User: The target is a bacterial ester cyclase: MNDFVAANVALLNSAFDAFNRGDTESCLERMASGFLINLAGAPAQLVGREAWKQGVEVLRAGFPDMRMEVQDIFGHGDRVAVRNLLRGTHTGEFQGVPPTGRVVEVMSNEFYRVSGGVIAEEWICTDLAGLMGQIG

The starting minibinder is: SDDDDDDDDDASRFLRALRKLAEKFADSNRADGDDDNNKLLFRFLFMFATAQRAIENSSDPDEKRRIAAAAIRMLQDMMALASAANDDDD

Computed backbone of the complex, before any changes:
């Protein structure tokens, strides 16, 4: 395992730890200012780490305790692959659905590009339909 | 034969309409993305992904049509909000 791959994996693990503490400022410090967000099935990117922060705020309005639980993580070159479980409790309104109190748990398969020691781009495939089905 | 062109046409029109709306919304957000536009774009992309999967998973043409119509109307409303924000009309 070369040192760059191990450092990239450590960077992503530290970002998920900060996310799970609710420390979005520490997450932003690990991201490129022009961070690119590619959501599976979406026809356009979200651009910028501030756009990432706003997306997290939308999610946490519905699921204030949302966590990303890393199941697998490994790197190759400037890439890091992550198999996550997204967990949360539906205690706020989300996408038009009033709070149900249900715990949600869905798989999120994620792929990251690291450049210059910061997270530069993500490709996210989350079971969004499963999430909506668990709260509907 | 019963020609279900409306159902097939609705699916194709849905995808083209959603892509066009996404492109317009992304263009508005690129010029000067603010807090509200970023949240709106996220909600739009989330809704697009869930609607597309629901249509792909359905075997009921009437259900596909209802999902597509509701999604298109919602996206048009979101575009109107984004256009109003960009026009400095407070």
């Amino acid at each position: 395992m070369n040192d760059f791959v191990a450092a990239n994996v450590a960077l992503l693990n530290s970002a998920f730890d900060a996310f799970n503490r609710g420390d979005t400022e520490s997450c932003l410090e690990r991201m490129a200012s022009g961070f690119l967000i590619n959501l599976a099935g979406a026809p356009a990117q979200l651009v910028g780490r501030e756009a990432w922060k706003q997306g997290v705020e939308v999610l946490r309005a519905g699921f204030p305790d949302m966590r990303m639980e890393v199941q697998d993580i490994f790197g190759h070159g400037d890439r890091v692959a992550v198999r996550n479980l997204l967990r949360g409790t539906h205690t706020g309104e989300f996408q038009g659905v009033p709070p149900t109190g249900r715990v949600v748990e869905v798989m999120s398969n994620e792929f990251y590009r690291v450049s210059g020691g910061v997270i530069a781009e993500e490709w996210i495939c989350t079971d969004l339909a499963g999430l909506m089905g668990q709260i509907g | 034969s019963d020609d279900d062109d409306d159902d097939d046409d609705d699916a194709s029109r849905f995808l083209r309409a959603l892509r066009k709306l996404a492109e317009k919304f992304a263009d508005s957000n690129r010029a000067d993305g603010d807090d509200d536009n970023n949240k709106l774009l996220f909600r739009f992309l989330f809704m697009f992904a869930t609607a597309q999967r629901a249509i792909e998973n359905s075997s009921d043409p009437d259900e596909k049509r209802r999902i597509a119509a509701a999604a298109i109307r919602m996206l048009q409303d979101m575009m109107a909000l984004a256009s109003a924000a960009n026009d400095d009309d407070d």

Reply: Every structure and outcome here is a model's prediction, not a measurement.

User: Before I order binder Arg43 to Lys, does it hurt binding?

Reply: Yes, predicted binding suffers. Arg43, in helix 3, rests against target Val58 and Gln95 and makes a backbone hydrogen bond to Gln95. Lysine only grazes Gln95, so positive charge alone seems insufficient.

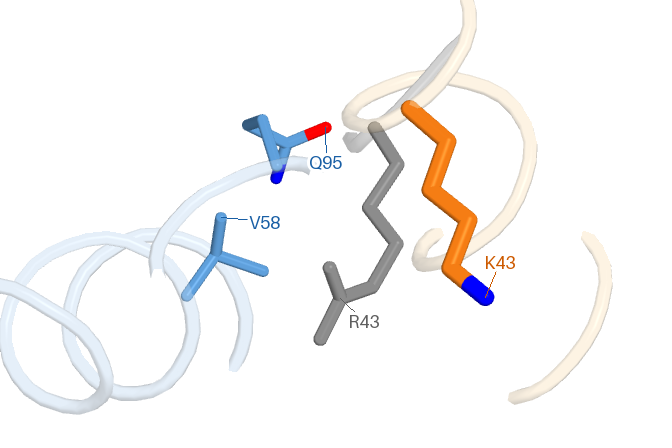
Binder Arg43 to Lys, with the old side chain gray, the new one orange, and target Val58 and Gln95 blue. Each close-up shows one of several predicted models, with close polar atoms joined by dashes; the text counts only contacts that most of the models share.

User: If I introduce binder Gln52 to Phe, does binding go down?

Reply: Yes, predicted binding drops sharply. Gln52, in helix 3, just brushes target Gly41, and the variant has no reliable placement. An aromatic ring may be too bulky beside that loop.

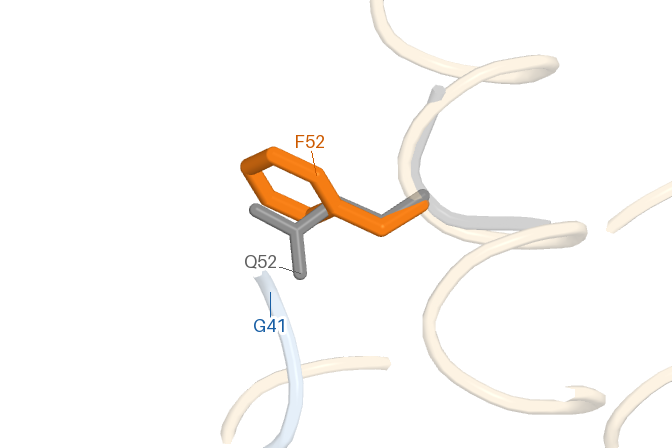
Binder Gln52 to Phe, overlaid on the earlier pose, with target Gly41.

User: Can the binder with Phe42 to Trp out-bind the baseline?

Reply: No, it is predicted to fall short. Phe42, in helix 3, nestles against target Leu46, Gly55, Val58 and Leu59. Tryptophan reaches target Ile37, Ala51 and Gln54 and hydrogen-bonds to Ala51's backbone, but leaves Leu59. Binder Arg43 also loses its bond to target Gln95, suggesting that the larger ring unsettles its neighbours.

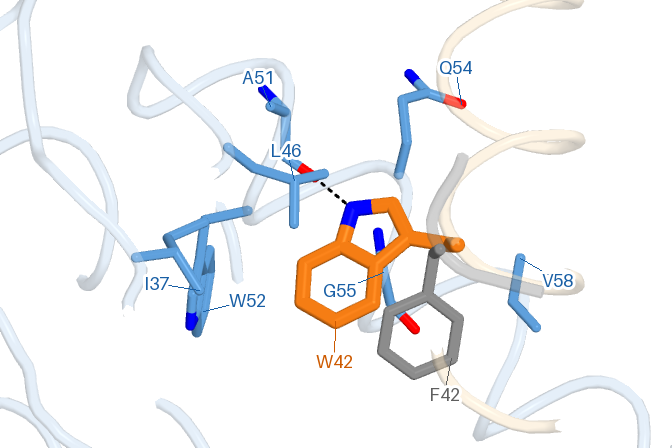
Binder Phe42 to Trp, with target Ile37, Leu46, Ala51, Gln54 and Val58.

User: Does binder Arg19 to Gln, with Asp35 to Ser, Lys39 to Leu and Arg53 to Leu, count as a gain of binding?

Reply: No, the predicted loss is large. In the baseline, these residues meet target Pro43, Gln54, Glu57 and Ala129, respectively. The variant cannot be placed confidently. Losing the salt bridge from binder Lys39 to target Glu57 may contribute, but no mutation is isolated.

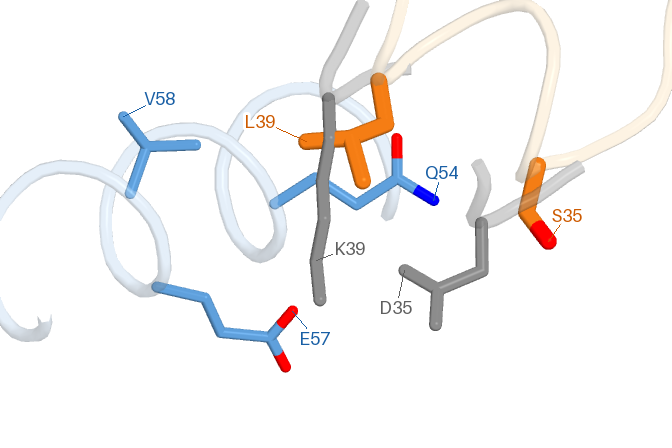
Binder Lys39 to Leu and Asp35 to Ser, with target Gln54, Glu57 and Val58.

User: Would binder Asp35 to Leu with Ala49 to Leu hurt binding?

Reply: Yes, modelled binding suffers badly, and the pose becomes uncertain. In helix 3, Asp35 hydrogen-bonds to target Gln54, while Ala49 skims target Ala40 and Leu128. Leucine's side chain cannot make that bond and might be crowded at position 49; either could matter.

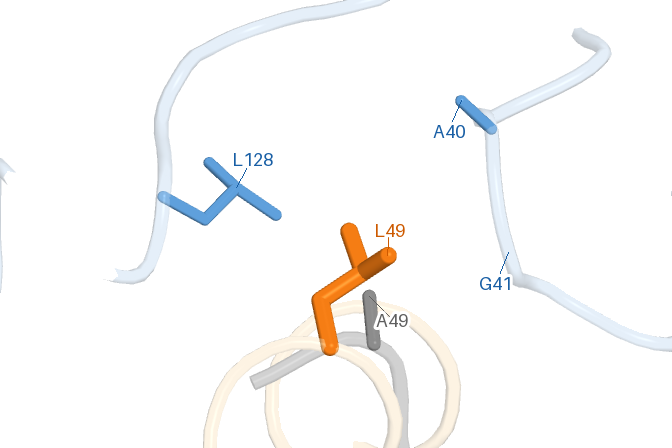
Binder Ala49 to Leu, overlaid on the earlier pose, with target Ala40, Gly41 and Leu128.

User: Does binding fall with binder Leu45 to Val?

Reply: Yes, it is predicted to drop. Leu45, in helix 3, lies along the target loop from Ala42 to Leu46. The variant has no dependable pose; valine is shorter and less suited to helices, which may spoil that fit.

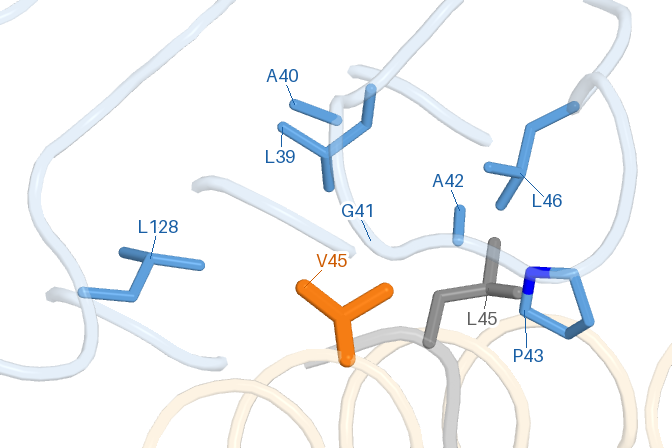
Binder Leu45 to Val, with target Ala42, Pro43 and Leu46.

User: Can binder Arg19 to Pro, Ala26 to Glu, Leu41 to Glu and Phe48 to Tyr together beat the baseline?

Reply: No, predicted binding falls far short, with no trustworthy pose. Originally, binder Arg19 and Phe48 contact target Pro43, binder Ala26 grazes target Ala44, and binder Leu41 meets target Leu46. Proline within helix 2 and a charge against that leucine are plausible culprits.

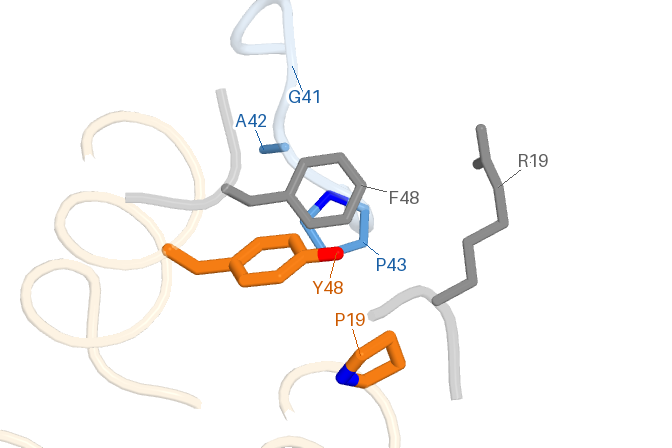
Binder Phe48 to Tyr and Arg19 to Pro, with target Gly41, Ala42 and Pro43.

User: Should binder Phe25 to Leu be considered a gain-of-binding mutation?

Reply: Yes, it gains predicted binding and becomes the baseline. Neither residue at this helix 2 position touches the target steadily, and binder Arg53 loses contact with target Ala129. The contacts do not explain the gain.

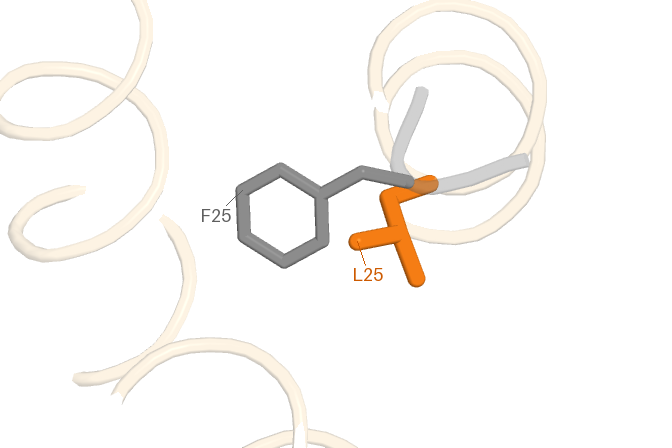
Binder Phe25 to Leu, with no target residue close enough to draw.

User: Before I order binder Arg30 to Ala, does it cost any binding?

Reply: No, it is predicted to be essentially neutral, and the baseline keeps arginine. Arg30, in helix 2, leans on target Val47. Alanine gives up that contact, which therefore seems dispensable.

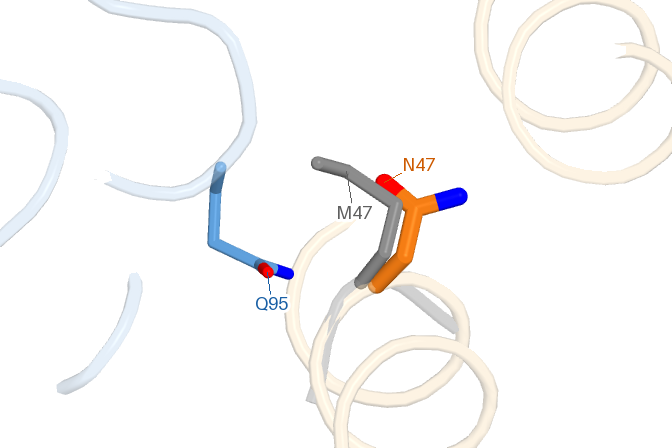
Binder Met47 to Asn, with target Gln95.

User: And if I introduce binder Met47 to Asn, the trial that comes just before that one on the same baseline, does binding go down?

Reply: Yes, computed binding drops. Both residues at this helix 3 position only brush target Gln95, so contacts offer no explanation. Asparagine's weaker preference for helices might.

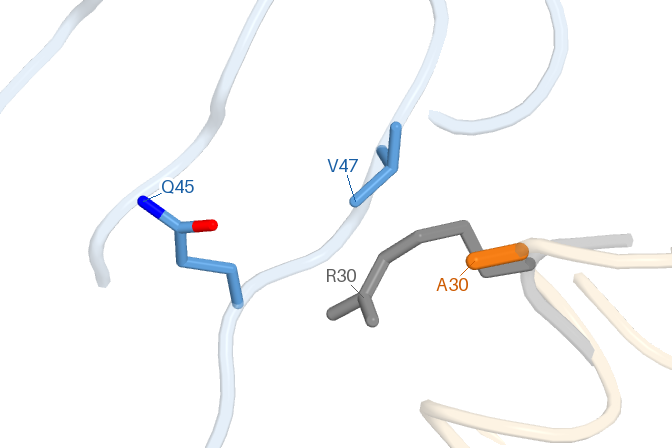
Binder Arg30 to Ala, with target Gln45 and Val47.

User: Can binder Lys39 to Met with Leu41 to Gly out-bind the baseline?

Reply: No, it is predicted to fall far short, with no reliable pose. Lys39 lies against target Gln54 and Val58 and pairs with Glu57, while binder Leu41 covers target Leu46. Methionine cannot form the salt bridge, and glycine removes a hydrophobic side chain and may loosen helix 3. Their effects cannot be separated.

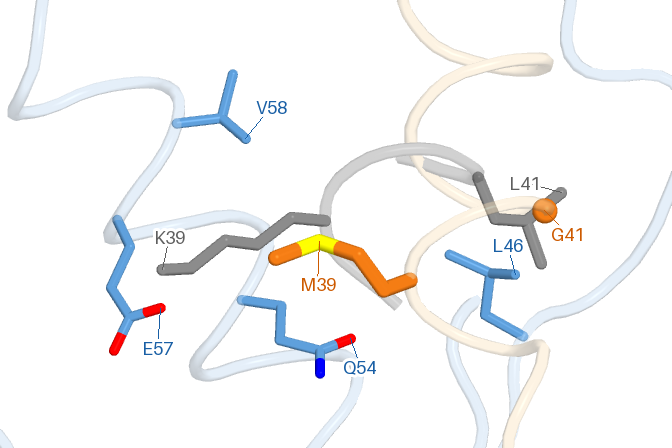
Binder Lys39 to Met and Leu41 to Gly, with target Leu46, Gln54, Glu57 and Val58.

User: Is binder Gly33 to Pro with Asp35 to Pro a gain-of-binding variant?

Reply: Yes, it gains predicted binding, and both mutations join the baseline. Loop position 33 makes no steady target contact either way. At the start of helix 3, Pro35 still touches target Gln54, and binder Asn38 takes over hydrogen bonding to it. Aspartate's negative charge near target Glu50 also disappears. Less repulsion or a stiffer turn could explain the gain.

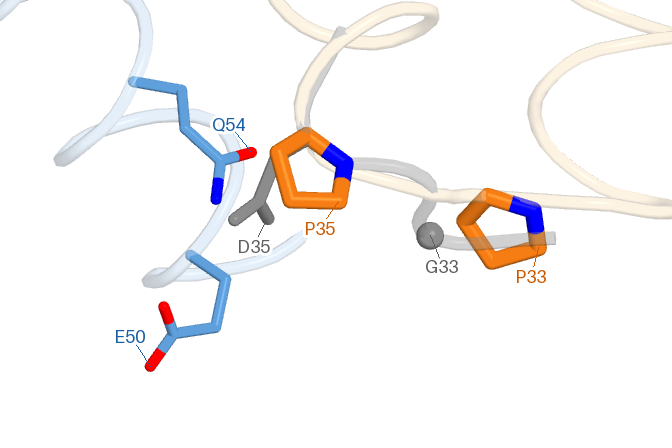
Binder Asp35 to Pro and Gly33 to Pro, with target Glu50 and Gln54.

User: Does binder Arg30 to Leu with Pro35 to Lys hurt binding?

Reply: Yes, predicted binding suffers greatly. Leu30 sits more firmly on target Val47, and Lys35 trades proline's packing against target Gln54 for a backbone hydrogen bond. Binder Asn38 also switches to a backbone bond there, and binder Leu45 loses target Ala44. Despite added contacts at Val47, losing proline may seat helix 3 less well.

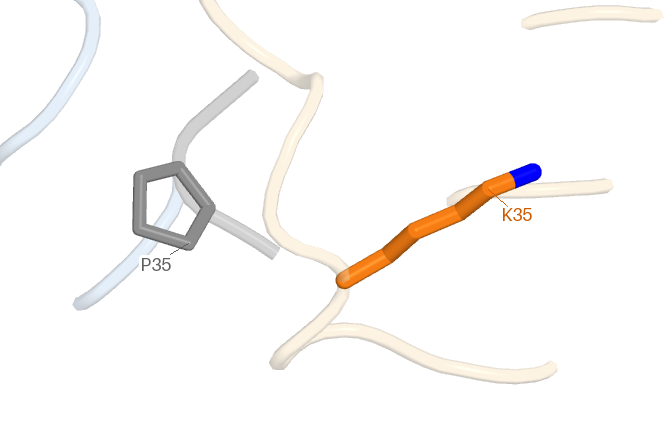
Binder Pro35 to Lys, with the old binder overlaid on the new pose and no target residue drawn.

User: If I introduce binder Asp8 to Gly, Phe46 to Leu, Phe48 to Tyr and Met74 to Leu, does binding go down?

Reply: No, predicted binding goes up, and all four enter the baseline. Binder Leu46 keeps phenylalanine's contacts with target Phe94, Gln95 and Leu128 but loses Leu131 and Met132. Binder Tyr48 still meets target Pro43, and Leu74, in binder helix 4, still meets target Gln95. Position 8, in helix 1, has no steady contact. Binder Arg43 and Thr50 also lose some packing, so contacts do not explain the gain, and no single mutation earns the credit.

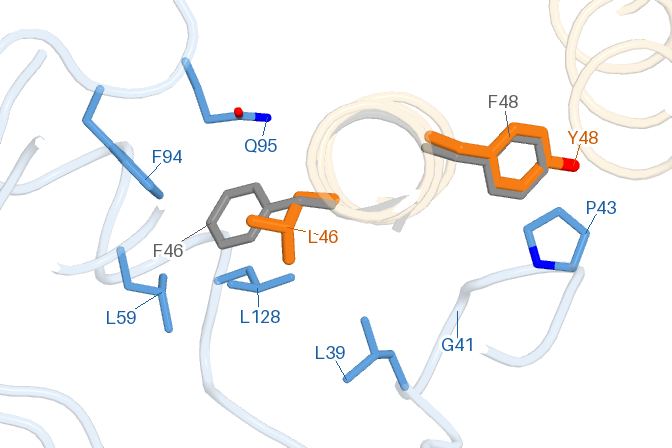
Binder Phe46 to Leu and Phe48 to Tyr, with target Pro43, Phe94, Gln95 and Leu128.

User: Can binder Asp34 to Ser with Asp90 to Gln out-bind the baseline?

Reply: No, the prediction is a tie, so neither is kept. Both sit in loops without steady target contact, and Ser34 adds only a glancing touch on target Gln54.

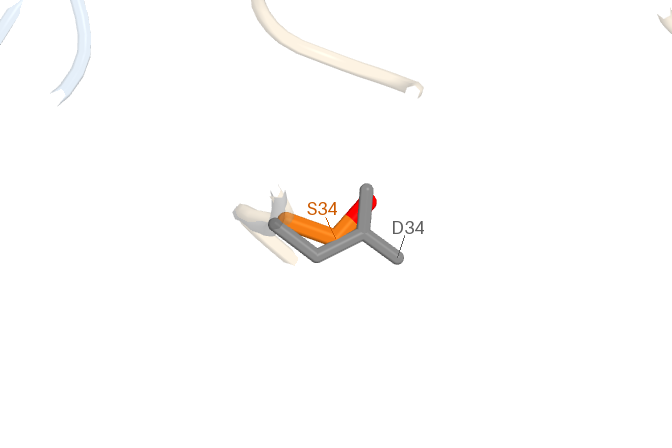
Binder Asp34 to Ser, with no target residue close enough to draw.

User: Do binder Pro35 to Leu, Arg43 to Tyr, Leu45 to Phe and Leu46 to Pro add up to a gain?

Reply: No, predicted binding falls steeply, and no convincing pose emerges. The original residues contact target Gln54, Val58, Pro43 and Phe94, respectively, among others. Proline in the middle of helix 3 probably distorts it, though the other mutations may contribute.

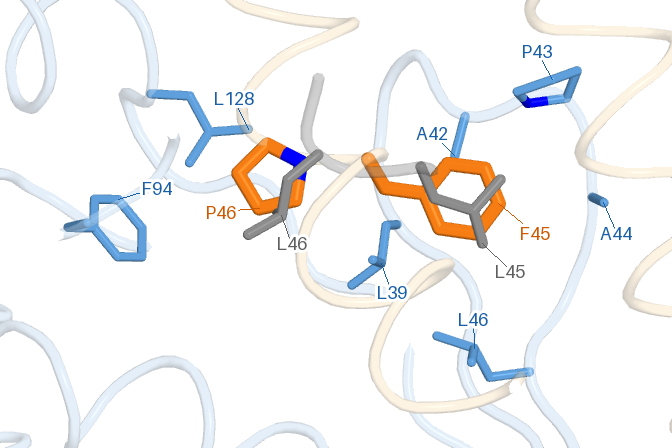
Binder Leu45 to Phe and Leu46 to Pro, overlaid on the earlier pose, with target Pro43, Leu46, Phe94 and Leu128.

User: Which design is best overall?

Reply: The best predicted binder is: SDDDDDDGDDASRFLRALRKLAEKLADSNRADPDPDNNKLLFRFLLMYATAQRAIENSSDPDEKRRIAAAAIRLLQDMMALASAANDDDD

It carries Asp8 to Gly, Phe25 to Leu, Gly33 to Pro, Asp35 to Pro, Phe46 to Leu, Phe48 to Tyr and Met74 to Leu. It is predicted to bind far better than the start, with a confidently modelled interface.

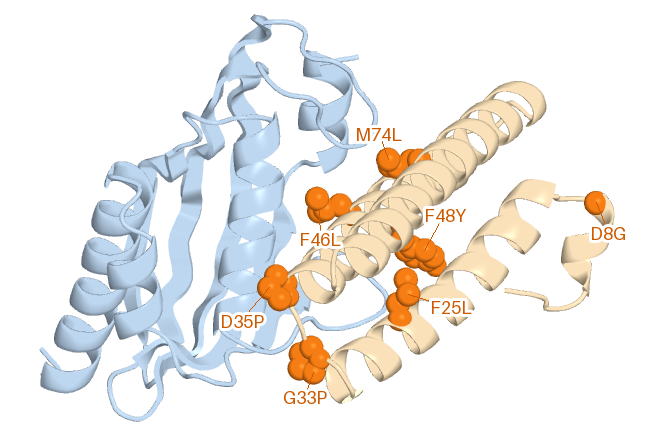
The final complex, with the target pale blue, the binder pale orange and changed side chains as orange spheres.

User: What does this target want from a binder?

Reply: The predictions favor an intact helix 3 with a hydrophobic face. Binder Phe42 meets target Leu46, Val58 and Leu59; binder Leu41, Leu45 and Tyr48 line the target's Ala42 to Leu46 loop; and binder Leu46 meets target Phe94 and Leu128.

Around that face, they favor binder Asn38, Lys39 and Arg43 making polar contacts with target Gln54, Glu57 and Gln95, respectively, and the proline pair at binder positions 33 and 35.

In the binder, they disfavor tryptophan at 42, lysine at 43, valine at 45, asparagine at 47 and especially phenylalanine at 52. Mid-helix prolines, a larger residue at 49, and losing Lys39 or Leu41 also look costly, though that evidence comes only from combined mutations.